Q: The target is the bacterial LexA repressor: MTPRQREILELIRAAVARDGVAPTLEELARDAGLASKATVHKHLAALEAAGAIRTRPGRARGLELVDEAGPGLATVPLLGRVAAGRPIDAVEDPEAIQIPEAFLGSGETYALEVRGDSMAEDGILDGDWVIVERRDTAEDGEVVVALVDGEEATLKRIHHRGATVVLEPANAAYAPLEYAAERVRVRGVVIGQMRSYRKR

The starting nanobody, numbered sequentially like the target, is: QLQLVESGGGLVQPGGSLRLSCEASGFTFSIWLMYWYRQAPGKQRELVATIFSNGNTDYADSVKGRFTISRDNAKNTVYLQMNSLRPEDTAIYYCAKNPNSIYSDDLYWGKGTPVTVSS

Where does it sit?

A: Its CDR1 lies against LexA's Thr75, Pro77 and Pro94, and CDR2 meets the target loop from Leu104 to Glu108. CDR3 reaches a hydrophobic patch around LexA's Tyr110 and Leu147, beside Arg185 and Arg187. All structures and outcomes here are computed predictions, not laboratory measurements.

Q: What does asparagine in place of Phe52 do in CDR2?

A: Predicted affinity rises, and this mutant becomes the current lead. The phenylalanine rests against target Ser106 and Gly107, whereas asparagine hydrogen-bonds to the backbone of Gly105 and Gly107. Binder Asn56 also gains a bond to Gly105. A small polar group probably suits this loop, whose glycines leave the backbone accessible.

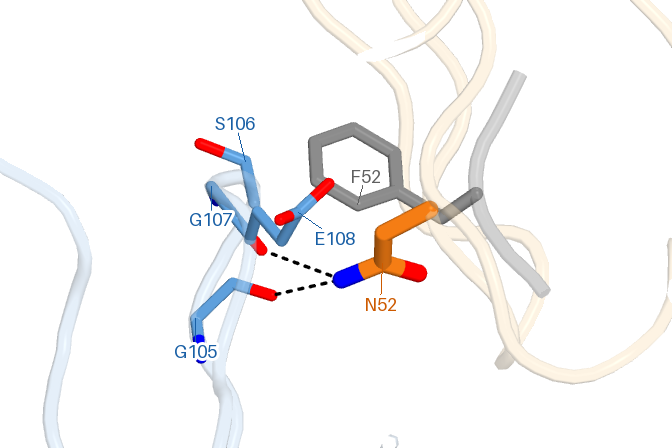
Asparagine (orange) in place of Phe52 (gray), with target Gly105 to Glu108 in blue. Dashes in these pictures mark polar contacts in a single prediction; the discussion ignores those that don't recur across predictions.

Q: And arginine in place of Asn56?

A: It ranks about the same, so the lead stays. Arginine trades the bond to target Gly105 for one to the Leu104 backbone, while binder Asn52 loses its bond to target Gly107.

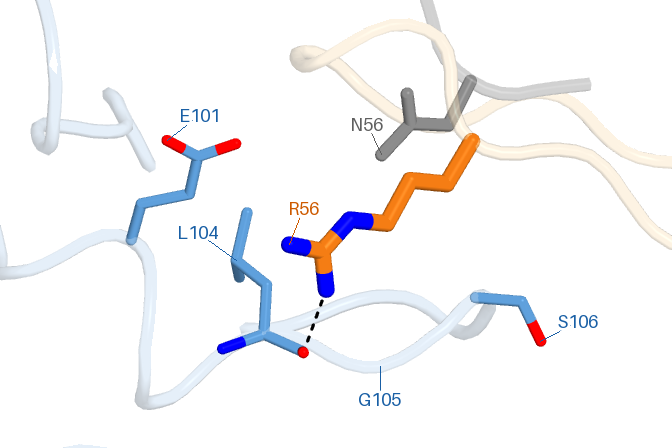
Arginine in place of Asn56, near target Leu104, Gly105 and Ser106.

Q: What about threonine in place of Asn52?

A: Predicted affinity holds steady, and asparagine remains. Threonine leans on target Ser106 without either backbone bond, which suggests that compact size matters more here than those particular bonds.

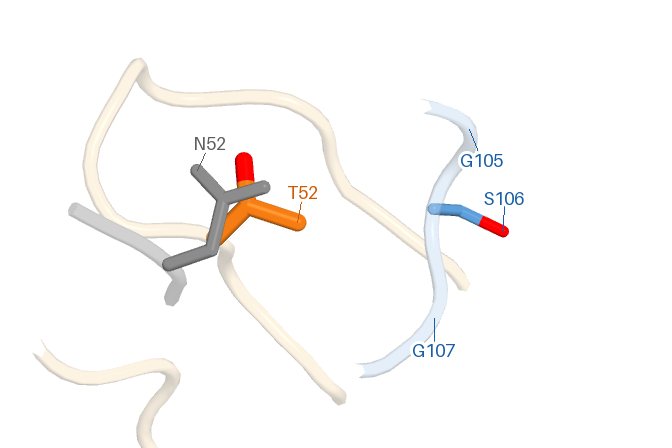
Threonine in place of Asn52, beside target Gly105, Ser106 and Gly107.

Q: In CDR1, how does lysine in place of Phe27 fare?

A: It ranks far worse. Both residues only graze target Asp93, but the nanobody shifts, and its Trp32 comes away from target Pro77, Leu79 and Pro94. Phe27 may support the shape of CDR1 from within.

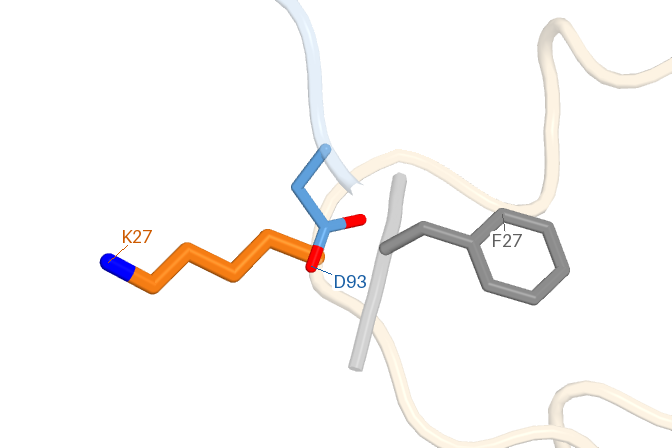
Lysine in place of Phe27 near target Asp93, with the old binder overlaid on the new pose.

Q: In CDR3, what about phenylalanine in place of Tyr103?

A: The predicted effect is neutral, and tyrosine stays. Either ring contacts target Pro87, Leu147, Glu151 and Ala153, so the hydroxyl seems to add little in this lead.

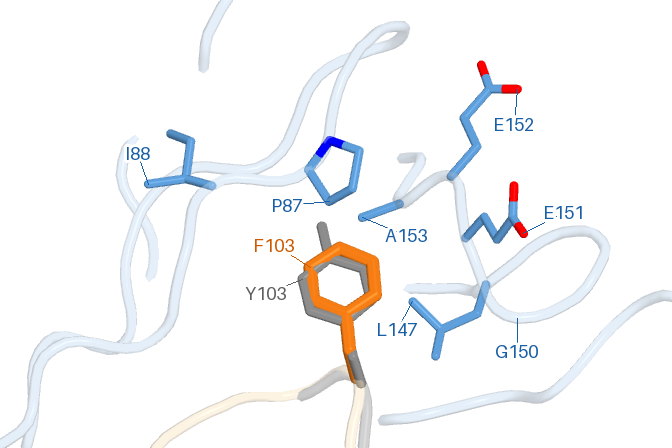
Phenylalanine in place of Tyr103, among target Pro87, Leu147, Glu151 and Ala153.

Q: And glycine in place of Ser104?

A: That is predicted to weaken binding. The backbone bond to target Arg187 survives, though binder Trp32 loses contact with target Glu108. The local contacts offer no explanation; glycine may make CDR3 too flexible.

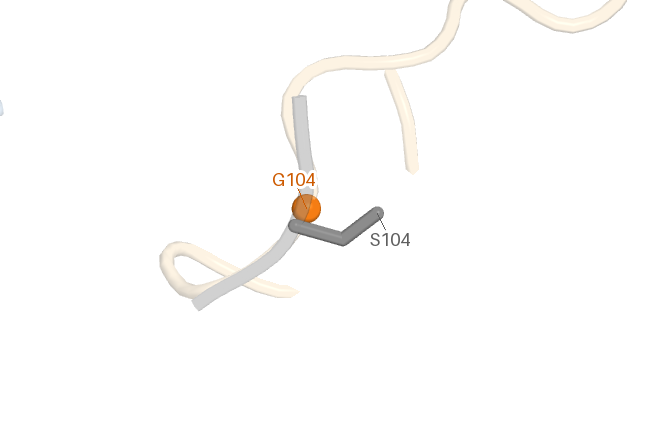
Glycine in place of Ser104, with no target residue near enough to show.

Q: What happens with tryptophan in place of Thr28?

A: This CDR1 change is predicted to improve binding and joins the current lead. Threonine's side-chain bond to target Asp93 goes, but the backbone bond persists, and the indole lies against target Thr75 and Ala96. Elsewhere, binder Leu33 gains a backbone bond to target Glu108. Broader packing plausibly outweighs the lost polar contact.

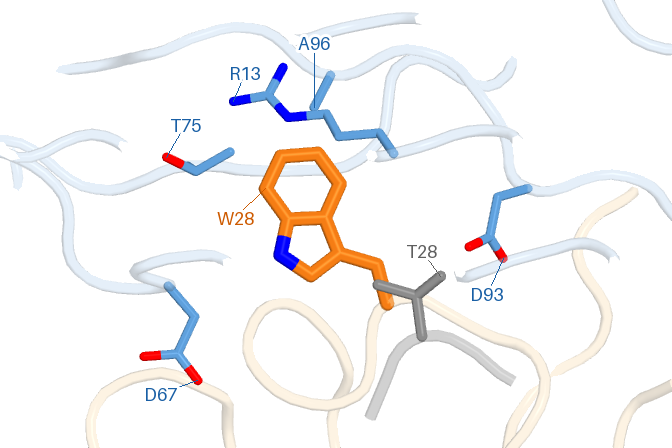
Tryptophan in place of Thr28, with target Thr75, Asp93 and Ala96.

Q: How about arginine in place of Asn100, together with asparagine in place of Ser101?

A: Predicted affinity falls sharply. In CDR3, arginine keeps the bond to the backbone of target Glu92, and position 101 still has no lasting contact. The pose moves, however, and binder Trp32 and Leu33 lose contacts with target Glu108. Neither change can be blamed alone.

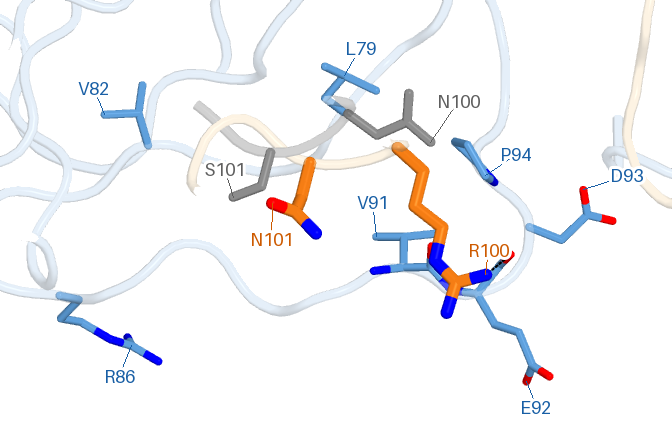
Arginine in place of Asn100 and asparagine in place of Ser101, near target Val91, Glu92 and Pro94.

Q: What does arginine in place of Phe27 do?

A: It is predicted to impair binding severely. As with lysine, the residue just brushes target Asp93, the pose shifts, and binder Trp32 leaves target Pro77 and Pro94. Both results fit a structural role that a long, charged side chain cannot fill.

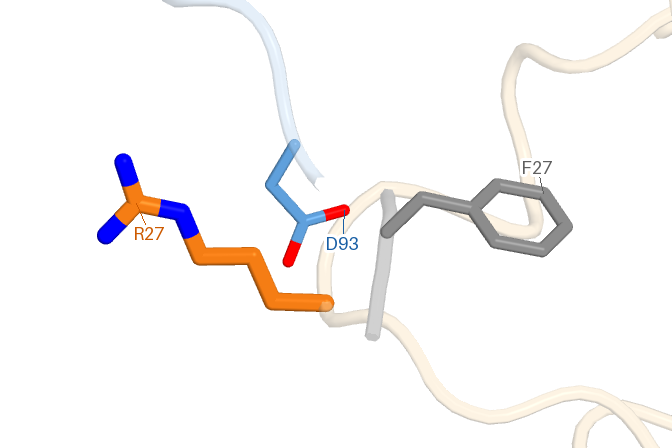
Arginine in place of Phe27 near target Asp93, with the old binder superimposed on the new pose.

Q: And tryptophan in place of Ser30?

A: The mutant ranks far worse. This CDR1 serine has no steady partner, and tryptophan reaches target Ala52. Yet binder Leu33, Asn52 and Asn100 each lose a hydrogen bond, so accommodating the bulk may disturb all three loops.

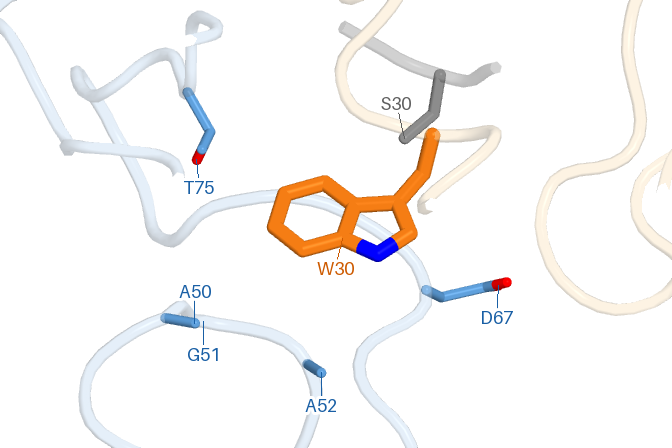
Tryptophan in place of Ser30, near target Ala52, Asp67 and Thr75.

Q: What about asparagine in place of Gly26, plus valine in place of Ile102?

A: The predicted effect is strongly negative, and no reliable pose emerges. In the lead, Gly26 has no stable target contact, while Ile102 nestles against target Leu79, Tyr110 and Leu112. Valine might underfill that patch, or CDR1 might need its glycine; the pair cannot tell us which.

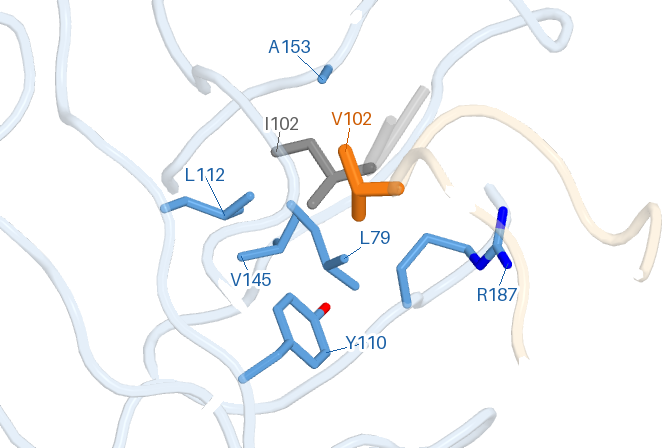
Valine in place of Ile102, with target Leu79, Tyr110 and Leu112.

Q: And leucine in place of Gly26, with phenylalanine in place of Ser104?

A: Predicted affinity falls steeply. Leucine finds no steady partner, and phenylalanine only skims target Pro87, Ile88 and Arg187, losing the backbone bond to that arginine as the nanobody shifts. Added bulk at either position could be responsible.

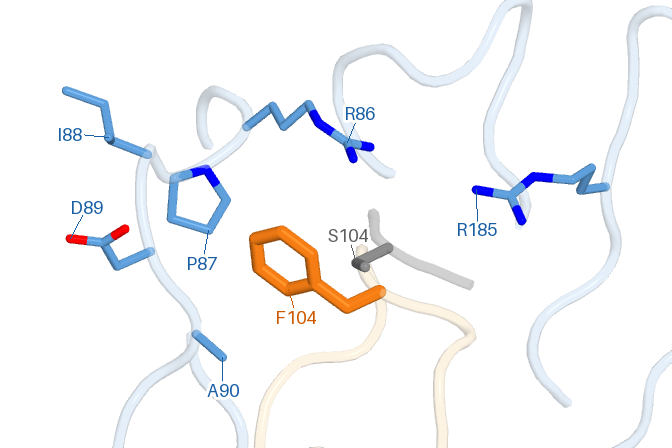
Phenylalanine in place of Ser104, near target Arg86, Pro87 and Ile88.

Q: What comes of aspartate in place of both Thr57 and Ser104?

A: The pair is predicted to strengthen binding, and both enter the current lead. Asp104 keeps the backbone bond to target Arg187 and adds a salt bridge to target Arg86. Asp57, in CDR2, gives up threonine's faint contact with target Ser106. An acid facing this arginine-rich area is the likelier cause, though no mutant isolates it.

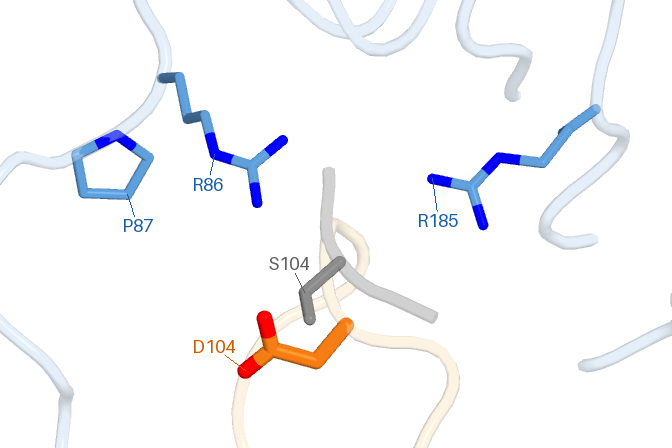
Aspartate in place of Ser104, with target Arg86, Pro87 and Arg185.

Q: How about tyrosine in place of Asn52, with phenylalanine in place of Tyr103?

A: It ranks worse. Tyr52 touches target Gly107 but lacks asparagine's two backbone bonds. Phe103 packs broadly and gains a backbone bond to target Arg86, but drops the bonds tyrosine now makes to target Ala84 and Ala153. Its earlier neutrality points toward position 52, although that comparison involves a different lead.

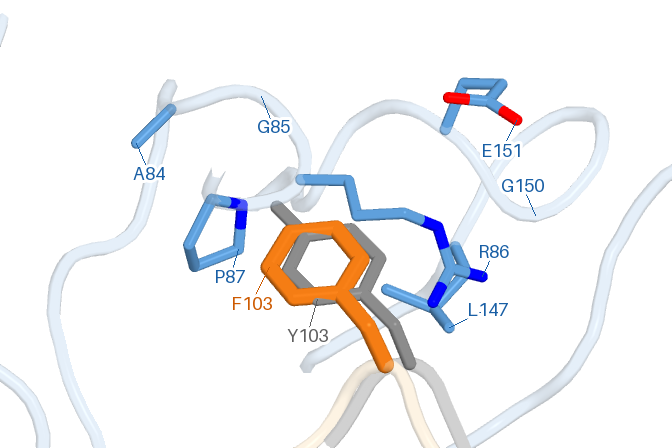
Phenylalanine in place of Tyr103, beside target Ala84, Arg86, Pro87 and Leu147.

Q: And threonine in place of Trp28, with lysine in place of Asn52?

A: Predicted affinity falls a long way. Threonine bonds to target Asp93 again, but tryptophan's packing against target Met1, Ala52, Thr75 and Ala96 is gone. Lysine retains only the bond to target Gly105, and the pose moves. Both changes may contribute.

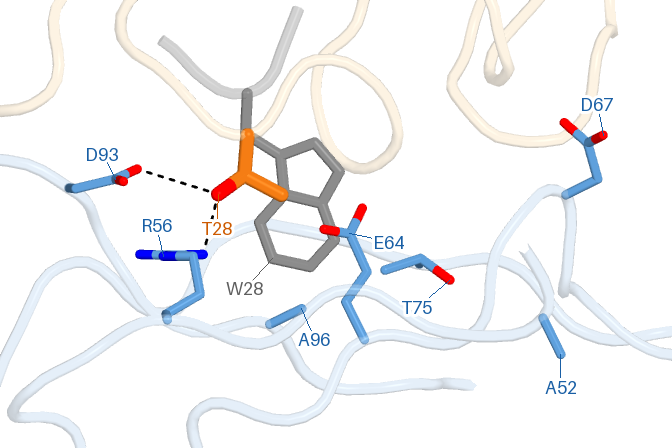
Threonine in place of Trp28, with target Ala52, Thr75, Asp93 and Ala96.

Q: What does phenylalanine in place of Asn52 do alone?

A: It is predicted to weaken binding greatly. The ring rests on target Gly107 with neither backbone bond, while binder Leu33 and Asn54 lose their bonds to target Glu108 and Glu101, respectively. A large side chain seems to unsettle its neighbors along this loop.

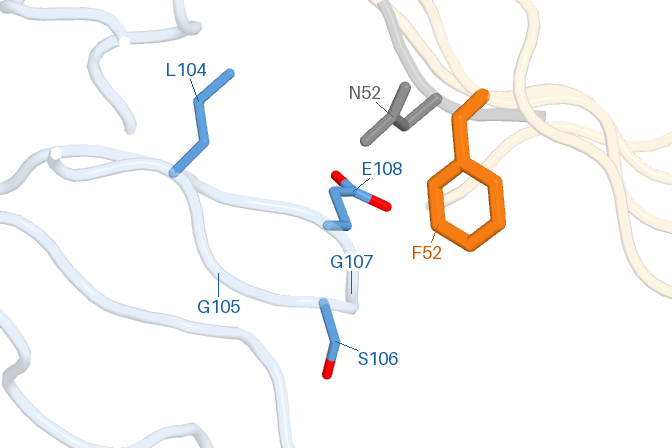
Phenylalanine in place of Asn52, against target Leu104 to Glu108.

Q: And tyrosine in place of Leu33?

A: The predicted effect is negative. From CDR1, tyrosine bonds to the backbone of target Gly105 and Gly107, but leucine's backbone bond to target Glu108 disappears. The pose shifts and binder Asn52 loses its bond to Gly105, suggesting competition for the same partner.

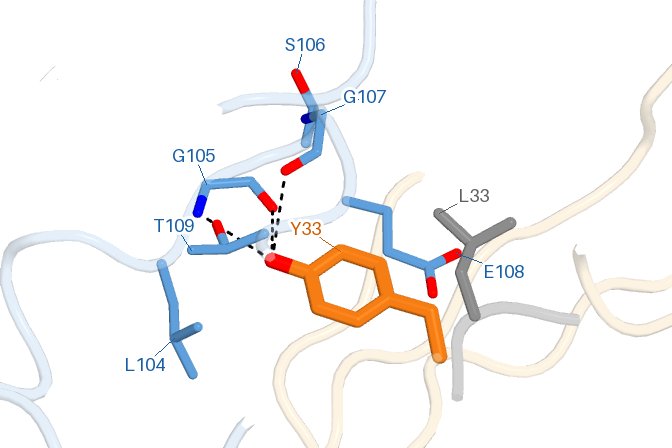
Tyrosine in place of Leu33, near target Gly105, Gly107 and Glu108.

Q: Which design ranks best overall?

A: The one carrying Trp28, Asn52, Asp57 and Asp104. It ranks far better than the start, and its interface is predicted with confidence.

Its sequence is: QLQLVESGGGLVQPGGSLRLSCEASGFWFSIWLMYWYRQAPGKQRELVATINSNGNDDYADSVKGRFTISRDNAKNTVYLQMNSLRPEDTAIYYCAKNPNSIYDDDLYWGKGTPVTVSS

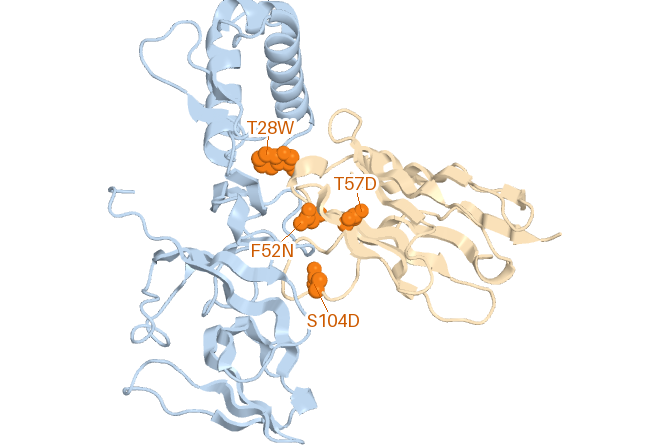
The whole complex, with LexA pale blue, the nanobody pale orange and side chains that differ from the start as orange spheres.

Q: What does this target want from a binder?

A: In CDR1, the predictions favor broad hydrophobic packing: Trp28 against LexA's Thr75 and Ala96, Trp32 against its Pro77 and Pro94, and Leu33 beside its Glu108. In CDR2, they favor a compact polar residue at 52, asparagine or threonine, facing the glycine-rich loop. In CDR3, the preferred design sets Ile102 and an aromatic ring at 103 on the hydrophobic patch, with Asp104 and Asp105 pairing with LexA's Arg86, Arg185 and Arg187.

They disfavor positive side chains at binder position 27, tryptophan at 30, tyrosine at 33, aromatic rings at 52 and glycine at 104. Changes at Gly26 and Asn100 rank poorly too, though only as parts of pairs. A new contact appears to help only when the rest of the interface stays seated.